Interviewer: The target is a glutaredoxin from Anaerococcus, and the binder is a nanobody.

Target sequence: MIEIFVSKLCPDCTEIIENYNNDSKNFQGCEIIDITDSMINLKRFLAYRDNFNAFEEKIKTNQVGIPVKITDKKEVEFL

Starting nanobody: EVQLLESGGGLVQPGGSLRLSCAASGFTISYYSMSWVRQAPGKGPEWVSGIKPFTDKTYYARSVKGRFTISRDNSKNTLYLQMNSLRAEDTAVYYCARTFSLLIGGEYKPRIEYRGQGTLVTVSS

The predicted pose of the binder on its target:
């Protein structure tokens, strides 16, 4: 299971969002979650951000930590 | 089953060019960080170039920047390395790898999850 957390407000997410909108079959099997679309999406992201050591540098430097790929609810890879 | 199959290696003169290909199966190449890693005779592995998942962001080791270009074709599930201005020190076995991208201290340091058997590039006059 692959979760990709983005925001339409984040300039670094623009390419990913455009690629998804233009060719969603390359994202088949991925869930794209815009953290600024709803409080539910934001809380879902923060459950990872607040509890995973991979986000420590992002938090320390006042970064949100997106765009980010989460695999199987445990592996974190910043995009 | 994850498989990576490299091809395109060979003998080339200094200053020449080669294009390496890597056919991937068992996974969707655009979902993962992909890299080229090389190993010269008698030396340890050296990361050469990488491309991030879901974007076309690319990264290069200083020794190859400006000479090598990584790319992928998602419709063919294939990774490429275009190598130009080849030098004798580029002689190595080149491996295609699925990697986990890490930035440590601002430096790109990928962890290898899978790699292929490699393709030999020999740069010699």
């Amino acid at each position: 299971m692959i979760e990709i957390f983005v925001s339409k407000l984040c300039p670094d997410c623009t390419e990913i969002i455009e690629n998804y909108n233009n060719d969603s079959k390359n994202f088949q099997g991925c869930e794209i979650i815009d953290i600024t679309d709803s409080m539910i999406n934001l809380k879902r992201f923060l459950a990872y951000r607040d509890n995973f050591n991979a986000f420590e540098e992002k938090i320390k430097t006042n970064q949100v930590g997106i765009p980010v790929k989460i695999t199987d609810k445990k592996e974190v890879e910043f995009l | 089953e994850v498989q990576l199959l490299e091809s395109g290696g060979g003998l080339v003169q200094p200053g020449g060019s080669l294009r390496l290909s890597c056919a991937a199966s068992g996974f969707t190449i655009s979902y993962y960080s992909m890299s080229w890693v090389r190993q010269a005779p008698g030396k340890g592995p050296e990361w050469v170039s990488g491309i991030k998942p879901f974007t076309d962001k690319t990264y290069y080791a200083r020794s190859v920047k400006g000479r090598f270009t990584i790319s992928r074709d998602n419709s063919k599930n294939t990774l490429y390395l275009q190598m130009n201005s080849l030098r004798a020190e580029d002689t190595a076995v080149y491996y295609c790898a699925r990697t986990f991208s890490l930035l440590i201290g601002g430096e790109y340091k990928p962890r290898i999850e899978y790699r292929g058997q490699g393709t030999l590039v020999t740069v010699s006059s």

Which part of the target are we looking at?

Designer: The site takes in strand residues such as I2, I4, C30, K69 and E75 to F78, helix residues E15, I16 and N19, and loop residues N26, F27 and L79. All structures and outcomes here come from prediction, with nothing measured. Numbering runs sequentially along each chain, without an antibody scheme. Each trial edits the working design, meaning the best so far. At first that is the starting nanobody, which has no reliable placement on the target.

Interviewer: What does Y31R do in the binder's CDR1 loop?

Designer: The modelled interface is essentially unchanged. An aromatic ring gives way to a long, positively charged side chain, but neither version settles on the target, so there are no contacts to compare. The edit is not kept.

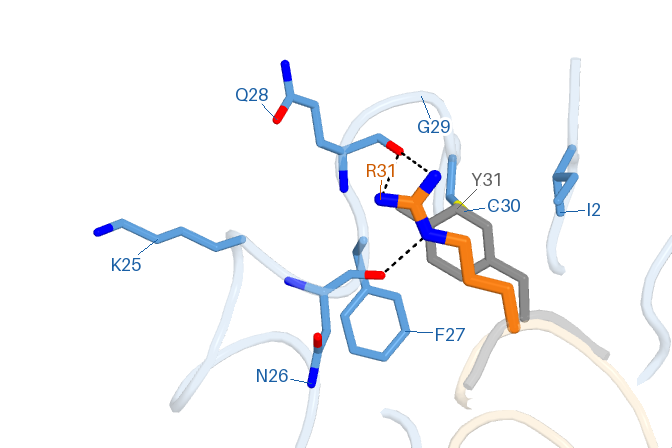
Y31R near target I2, N26 and F27, with the old side chain gray, the new one orange and target residues blue. Each close-up shows one of several predicted models, with close polar atoms joined by dashes; the text counts only contacts that most of the models share.

Interviewer: And K52F, in CDR2?

Designer: Again the modelled interface stays about level. Trading lysine's charge for a hydrophobic ring leaves the binder's position just as uncertain, and K52 stays.

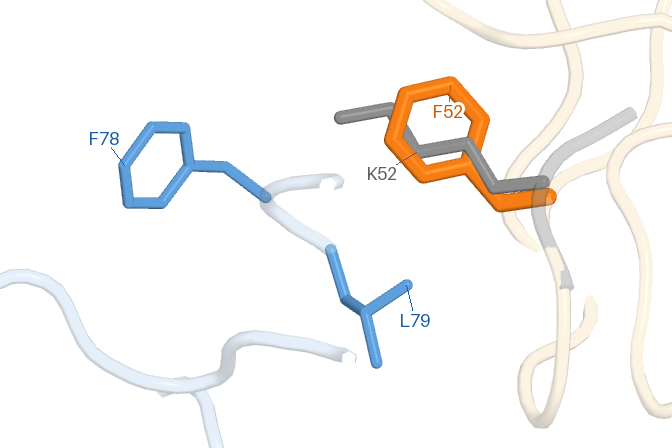
K52F beside target F78 and L79.

Interviewer: What about K52Y together with F54L?

Designer: The modelled interface deteriorates. CDR2 gains a ring at one position and loses one at another. With no dependable pose before or after, neither edit can be singled out, and both are dropped.

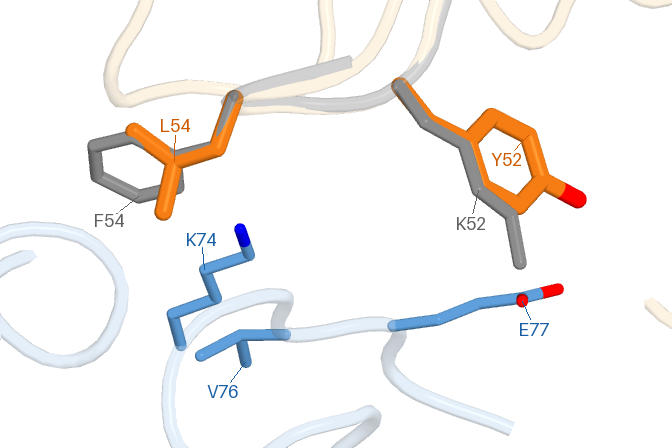
K52Y and F54L near target K74, V76 and E77, with the old binder laid onto the new pose.

Interviewer: How does T99I fare in CDR3?

Designer: It makes the modelled interface deteriorate. Isoleucine keeps threonine's branched shape, but is larger and lacks the hydroxyl. No trustworthy contacts explain the result, and T99 remains.

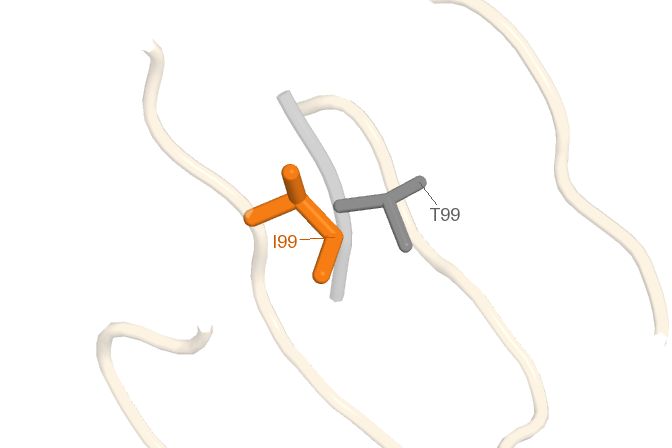
T99I, with no target residue close enough to be drawn.

Interviewer: What happens with F54Y?

Designer: Here too the modelled interface deteriorates. The edit only adds a hydroxyl to this CDR2 ring. Extra polarity or length may be unwelcome, though that is a guess while the binder remains unplaced. Phenylalanine is retained.

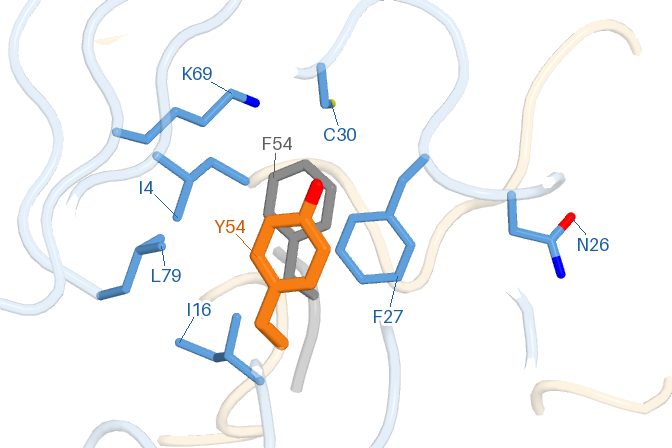
F54Y among target I4, I16, F27, C30 and L79.

Interviewer: Suppose Y31D is paired with F54V.

Designer: The modelled interface deteriorates with that pair. Two aromatic side chains become short ones, acidic in CDR1 and branched in CDR2. Neither design docks convincingly, so the cause is unclear, and the pair is discarded.

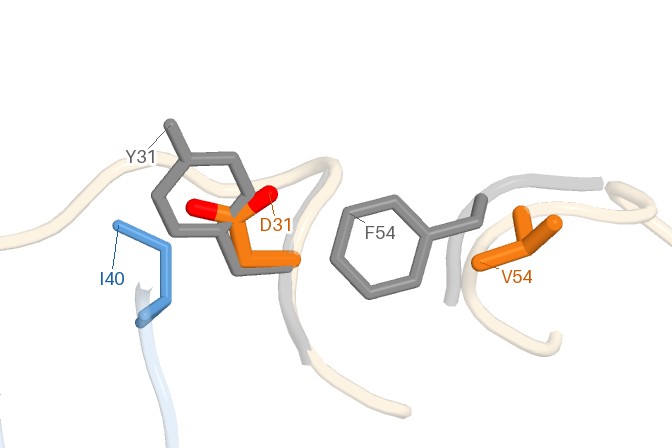
Y31D and F54V with target I40, the old binder superposed on the new pose.

Interviewer: And F54M with S101K?

Designer: The modelled interface again deteriorates. Methionine puts a flexible chain in place of the CDR2 ring, while lysine adds length and positive charge to CDR3. There is no firm pose to interpret, and the starting nanobody is still the working design.

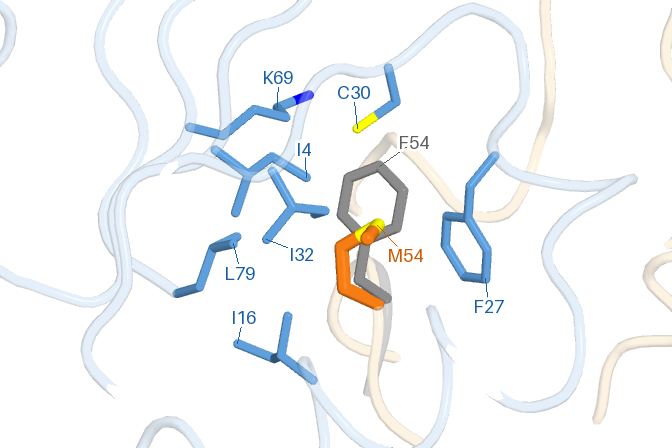
F54M among target I4, F27, C30 and L79.

Interviewer: What comes of I29F and Y31N, both in CDR1?

Designer: The modelled interface improves greatly, and both edits enter the working design. The binder now has a credible pose. Its N31 rests against target I2 and makes a hydrogen bond from its own backbone to target K69. A compact amide may fit where tyrosine cannot, letting the main chain approach. Binder F29 has no consistent contact with the target, so any contribution is probably indirect, perhaps through the loop's shape. This trial alone cannot divide the credit.

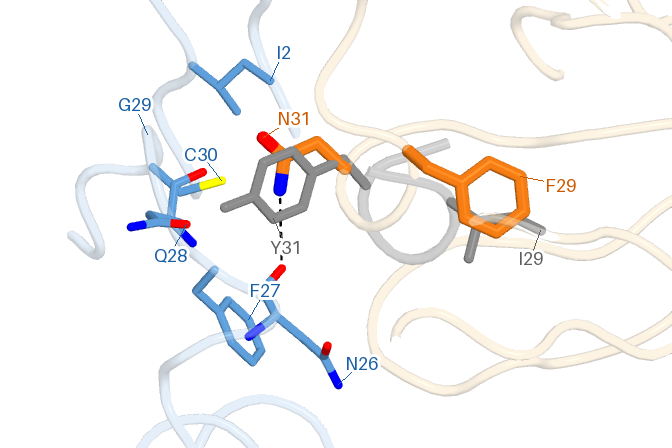
I29F and Y31N near target I2, N26, F27 and Q28.

Interviewer: From that working design, what do S33E and K52I do?

Designer: The modelled interface deteriorates sharply. Beforehand, S33 in CDR1 hydrogen-bonds to target E77, and binder K52 to the backbone of target F78. Afterwards the pose is no longer reliable. Glutamate would face another negative charge, and isoleucine's side chain cannot donate a hydrogen bond, so either could be responsible. Neither is kept.

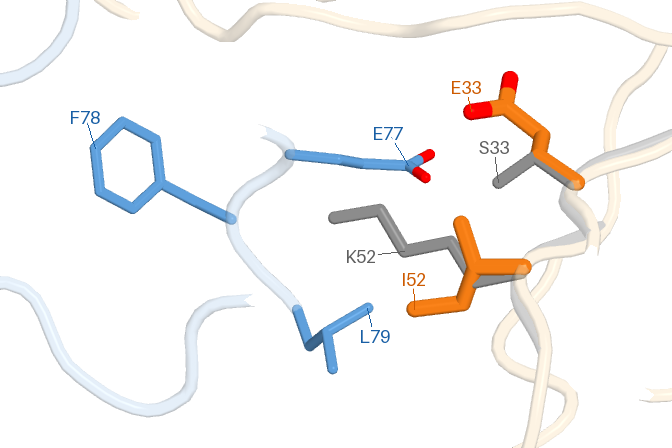
S33E and K52I near target E77, F78 and L79, with the variant laid onto the earlier pose.

Interviewer: How about K52E with R111G?

Designer: That pair also makes the modelled interface deteriorate severely, and is dropped. The working design has K52 bonded to the target's F78 backbone and R111, in CDR3, forming a salt bridge with target E75. The variant has no settled position. Removing two positive charges and adding a negative one plausibly suits this acidic strand poorly, but the two effects are not separated.

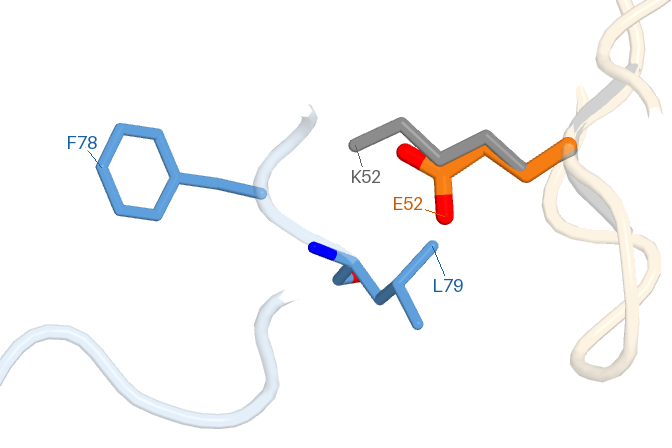
K52E beside target F78 and L79, with the variant superposed on the earlier pose.

Interviewer: What is the result of S30L and T55N?

Designer: The modelled interface deteriorates by a wide margin. Binder S30 lies against target N26 and hydrogen-bonds to its backbone, while T55 in CDR2 leans on the target helix at E15 and I16. With the edits, the placement becomes uncertain. Leucine lacks serine's hydroxyl and asparagine lacks threonine's methyl group, and either loss might matter. S30 and T55 stay.

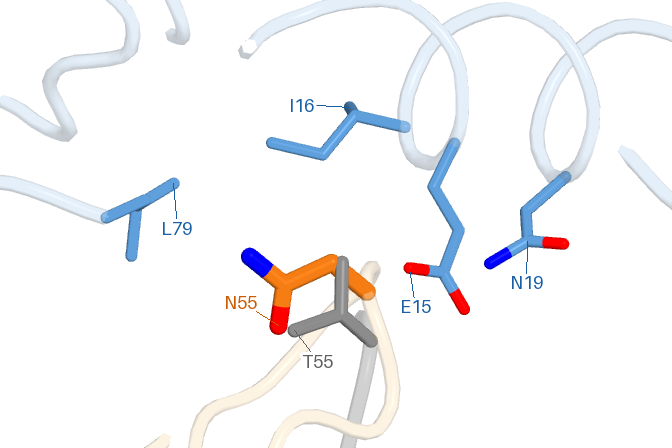
T55N near target E15, I16, N19 and L79.

Interviewer: What does N31Y do by itself?

Designer: The modelled interface deteriorates heavily. Where asparagine meets target I2 and K69, restoring tyrosine leaves no dependable pose, even with binder F29 present. So I29F is not enough alone, and the residue at 31 matters in its own right, perhaps because a large ring crowds this spot. N31 is retained.

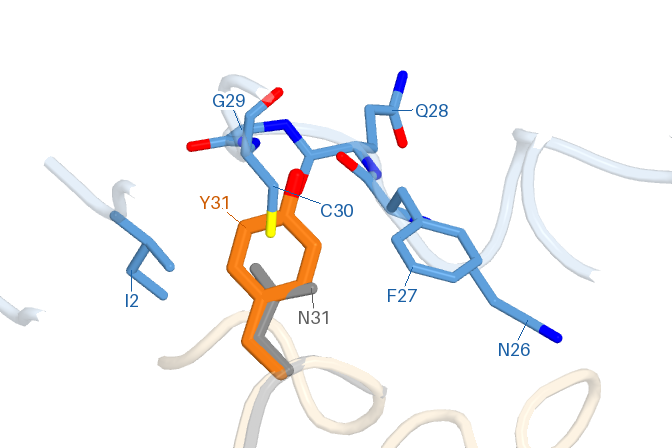
N31Y near target I2, N26 and F27, with the variant laid onto the earlier pose.

Interviewer: And F54M combined with L102Y?

Designer: The modelled interface deteriorates, although the pose survives. Binder F54 nestles among target I4, F27, C30 and L79, a hydrophobic cluster, and its backbone hydrogen-bonds to target N19. Methionine keeps all of that except C30. In CDR3, L102 only grazes target V76, whereas tyrosine hydrogen-bonds to target E75.

Elsewhere, binder P53 gains contact with target K69, and binder K57 bonds to the backbone of target L79. Binder N74 loses its hydrogen bond to target N26, and S101 its packing against target E77. New hydrogen bonds evidently do not guarantee a better prediction. Poorer filling of the cluster is one possible cause, and both edits are left behind.

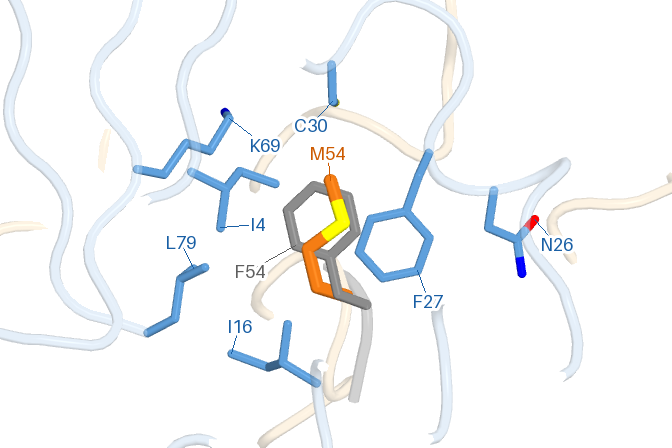
F54M surrounded by target I4, F27, C30 and L79.

Interviewer: What about F54I alone?

Designer: The modelled interface deteriorates drastically. Phenylalanine's seat among target I4, F27, C30 and L79 gives way to a binder that cannot be placed with confidence. Since isoleucine is also hydrophobic, the likely lesson concerns shape: a short, branched side chain may not reach where a flat ring does. F54 stays.

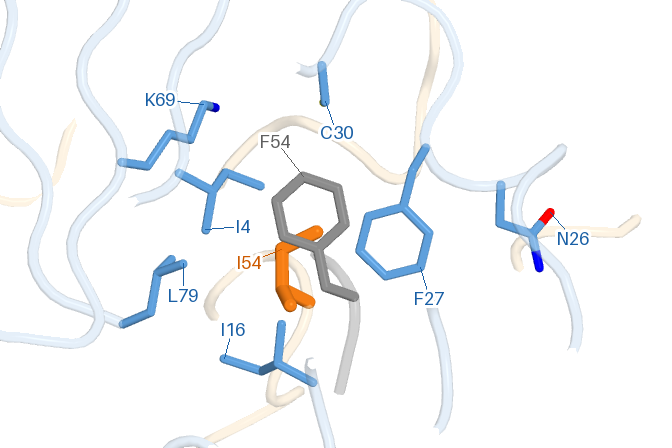
F54I among target I4, F27, C30 and L79.

Interviewer: How does R111K turn out?

Designer: The modelled interface holds about steady. Arginine's salt bridge with target E75 disappears, and lysine, though still positive, finds no lasting partner. That suggests this particular bridge contributes little. With no clear gain, the working design keeps R111.

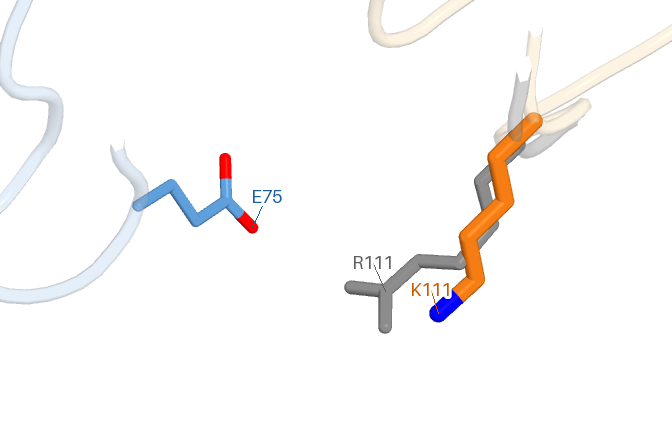
R111K beside target E75.

Interviewer: And S33G with R111Y?

Designer: There is little change in the modelled interface, and the pair is not adopted. The hydrogen bond from S33 to target E77 and the bridge from R111 to target E75 both go, and neither replacement engages the target consistently. Binder F100 gains packing against target V76, and binder Y108 against target F78. Meanwhile, binder P53 leaves target L79, S101 loses a hydrogen bond to target E77, and binder E113 approaches the similarly charged target E75. The new packing may offset those costs.

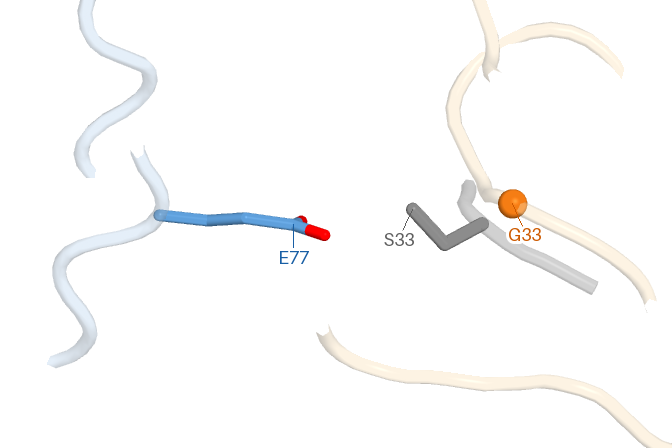
S33G beside target E77.

Interviewer: What follows from F29I and L102F?

Designer: The modelled interface deteriorates steeply, so neither is kept. Position 29 has no steady target contact with either side chain, and F102 loses leucine's light touch on target V76. Binder F100 picks up V76, but target N26 loses both its packing with binder S30 and its hydrogen bond with the framework's N74. Those losses would fit F29 supporting CDR1 from within, though L102F could share the blame.

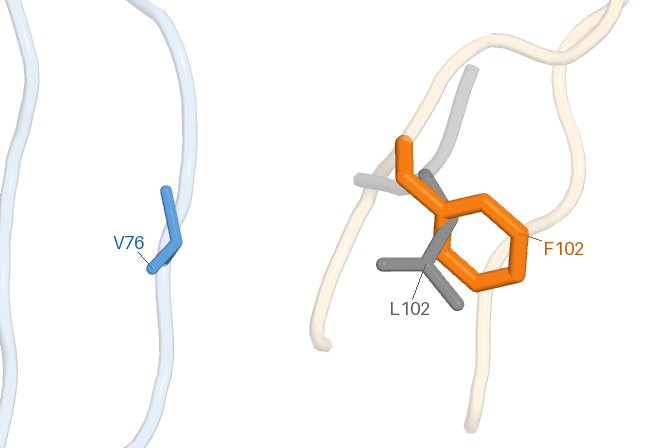
L102F near target V76.

Interviewer: What do S30G and N31Y do together?

Designer: The modelled interface deteriorates greatly, and the working design stands. S30's hold on target N26 and N31's contacts with target I2 and K69 give way to an unresolved pose. N31Y already does comparable damage alone, so this says little about glycine at 30.

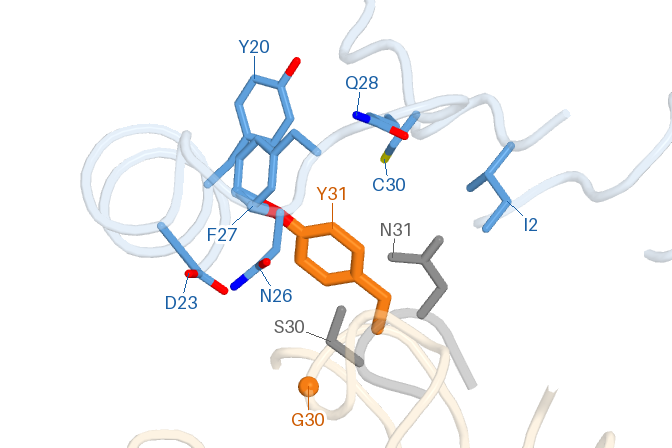
S30G and N31Y near target I2, N26, F27 and Q28.

Interviewer: How does F100V fare in CDR3?

Designer: The modelled interface improves, and the edit joins the working design. Valine lies against target E75 and E77, just as phenylalanine does. A smaller side chain may sit more comfortably along those glutamates, but the contacts do not really explain the gain. The one addition brings binder E113 near target E75, normally an unfavorable pairing.

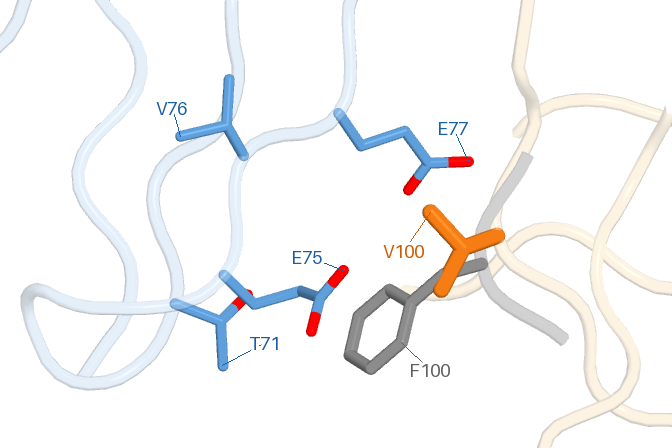
F100V near target T71, E75, V76 and E77.

Interviewer: Which design is best overall?

Designer: The one carrying I29F, Y31N and F100V. Its modelled interface improves greatly on the start, and is predicted with moderate confidence.

Final sequence: EVQLLESGGGLVQPGGSLRLSCAASGFTFSNYSMSWVRQAPGKGPEWVSGIKPFTDKTYYARSVKGRFTISRDNSKNTLYLQMNSLRAEDTAVYYCARTVSLLIGGEYKPRIEYRGQGTLVTVSS

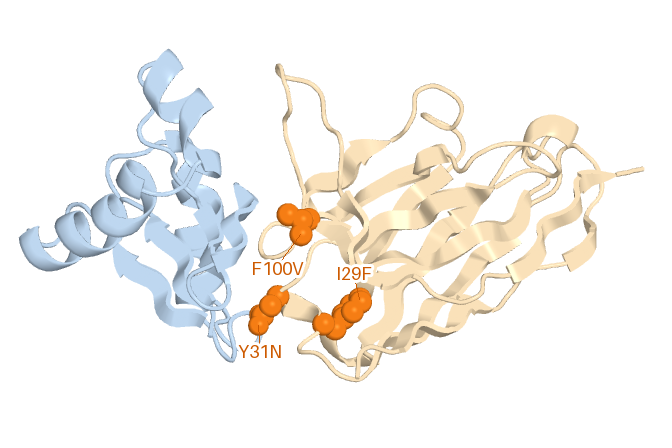
The whole final complex, with the target pale blue, the binder pale orange and the I29F, Y31N and F100V side chains as orange spheres.

Interviewer: So what does this target want from a binder?

Designer: In CDR1, the predictions favor small polar side chains. S30 and N31 both hydrogen-bond to the backbone of target N26 in the final model, framework N74 also engages N26, and N31 reaches target I2 and K69. F29 may support that loop, though its role is never isolated.

In CDR2, they favor phenylalanine at 54, against target I4, F27, C30 and L79. Every variant replacing it fares worse, including the single edits to tyrosine and isoleucine. Around it, binder T55 meets target E15 and I16, while K52 and P53 end up against target L79.

Along the target's acidic strand, the predictions prefer compact valine to phenylalanine at binder position 100, with S33 and S101 offering hydrogen bonds to target E77. The S33 bond and the salt bridge from R111 appear replaceable. The clearest things to avoid are tyrosine at 31 and substitutions at 54. More tentatively, since the evidence comes from paired edits, the predictions also favor keeping S30 and T55, and keeping acidic side chains away from binder positions 33 and 52.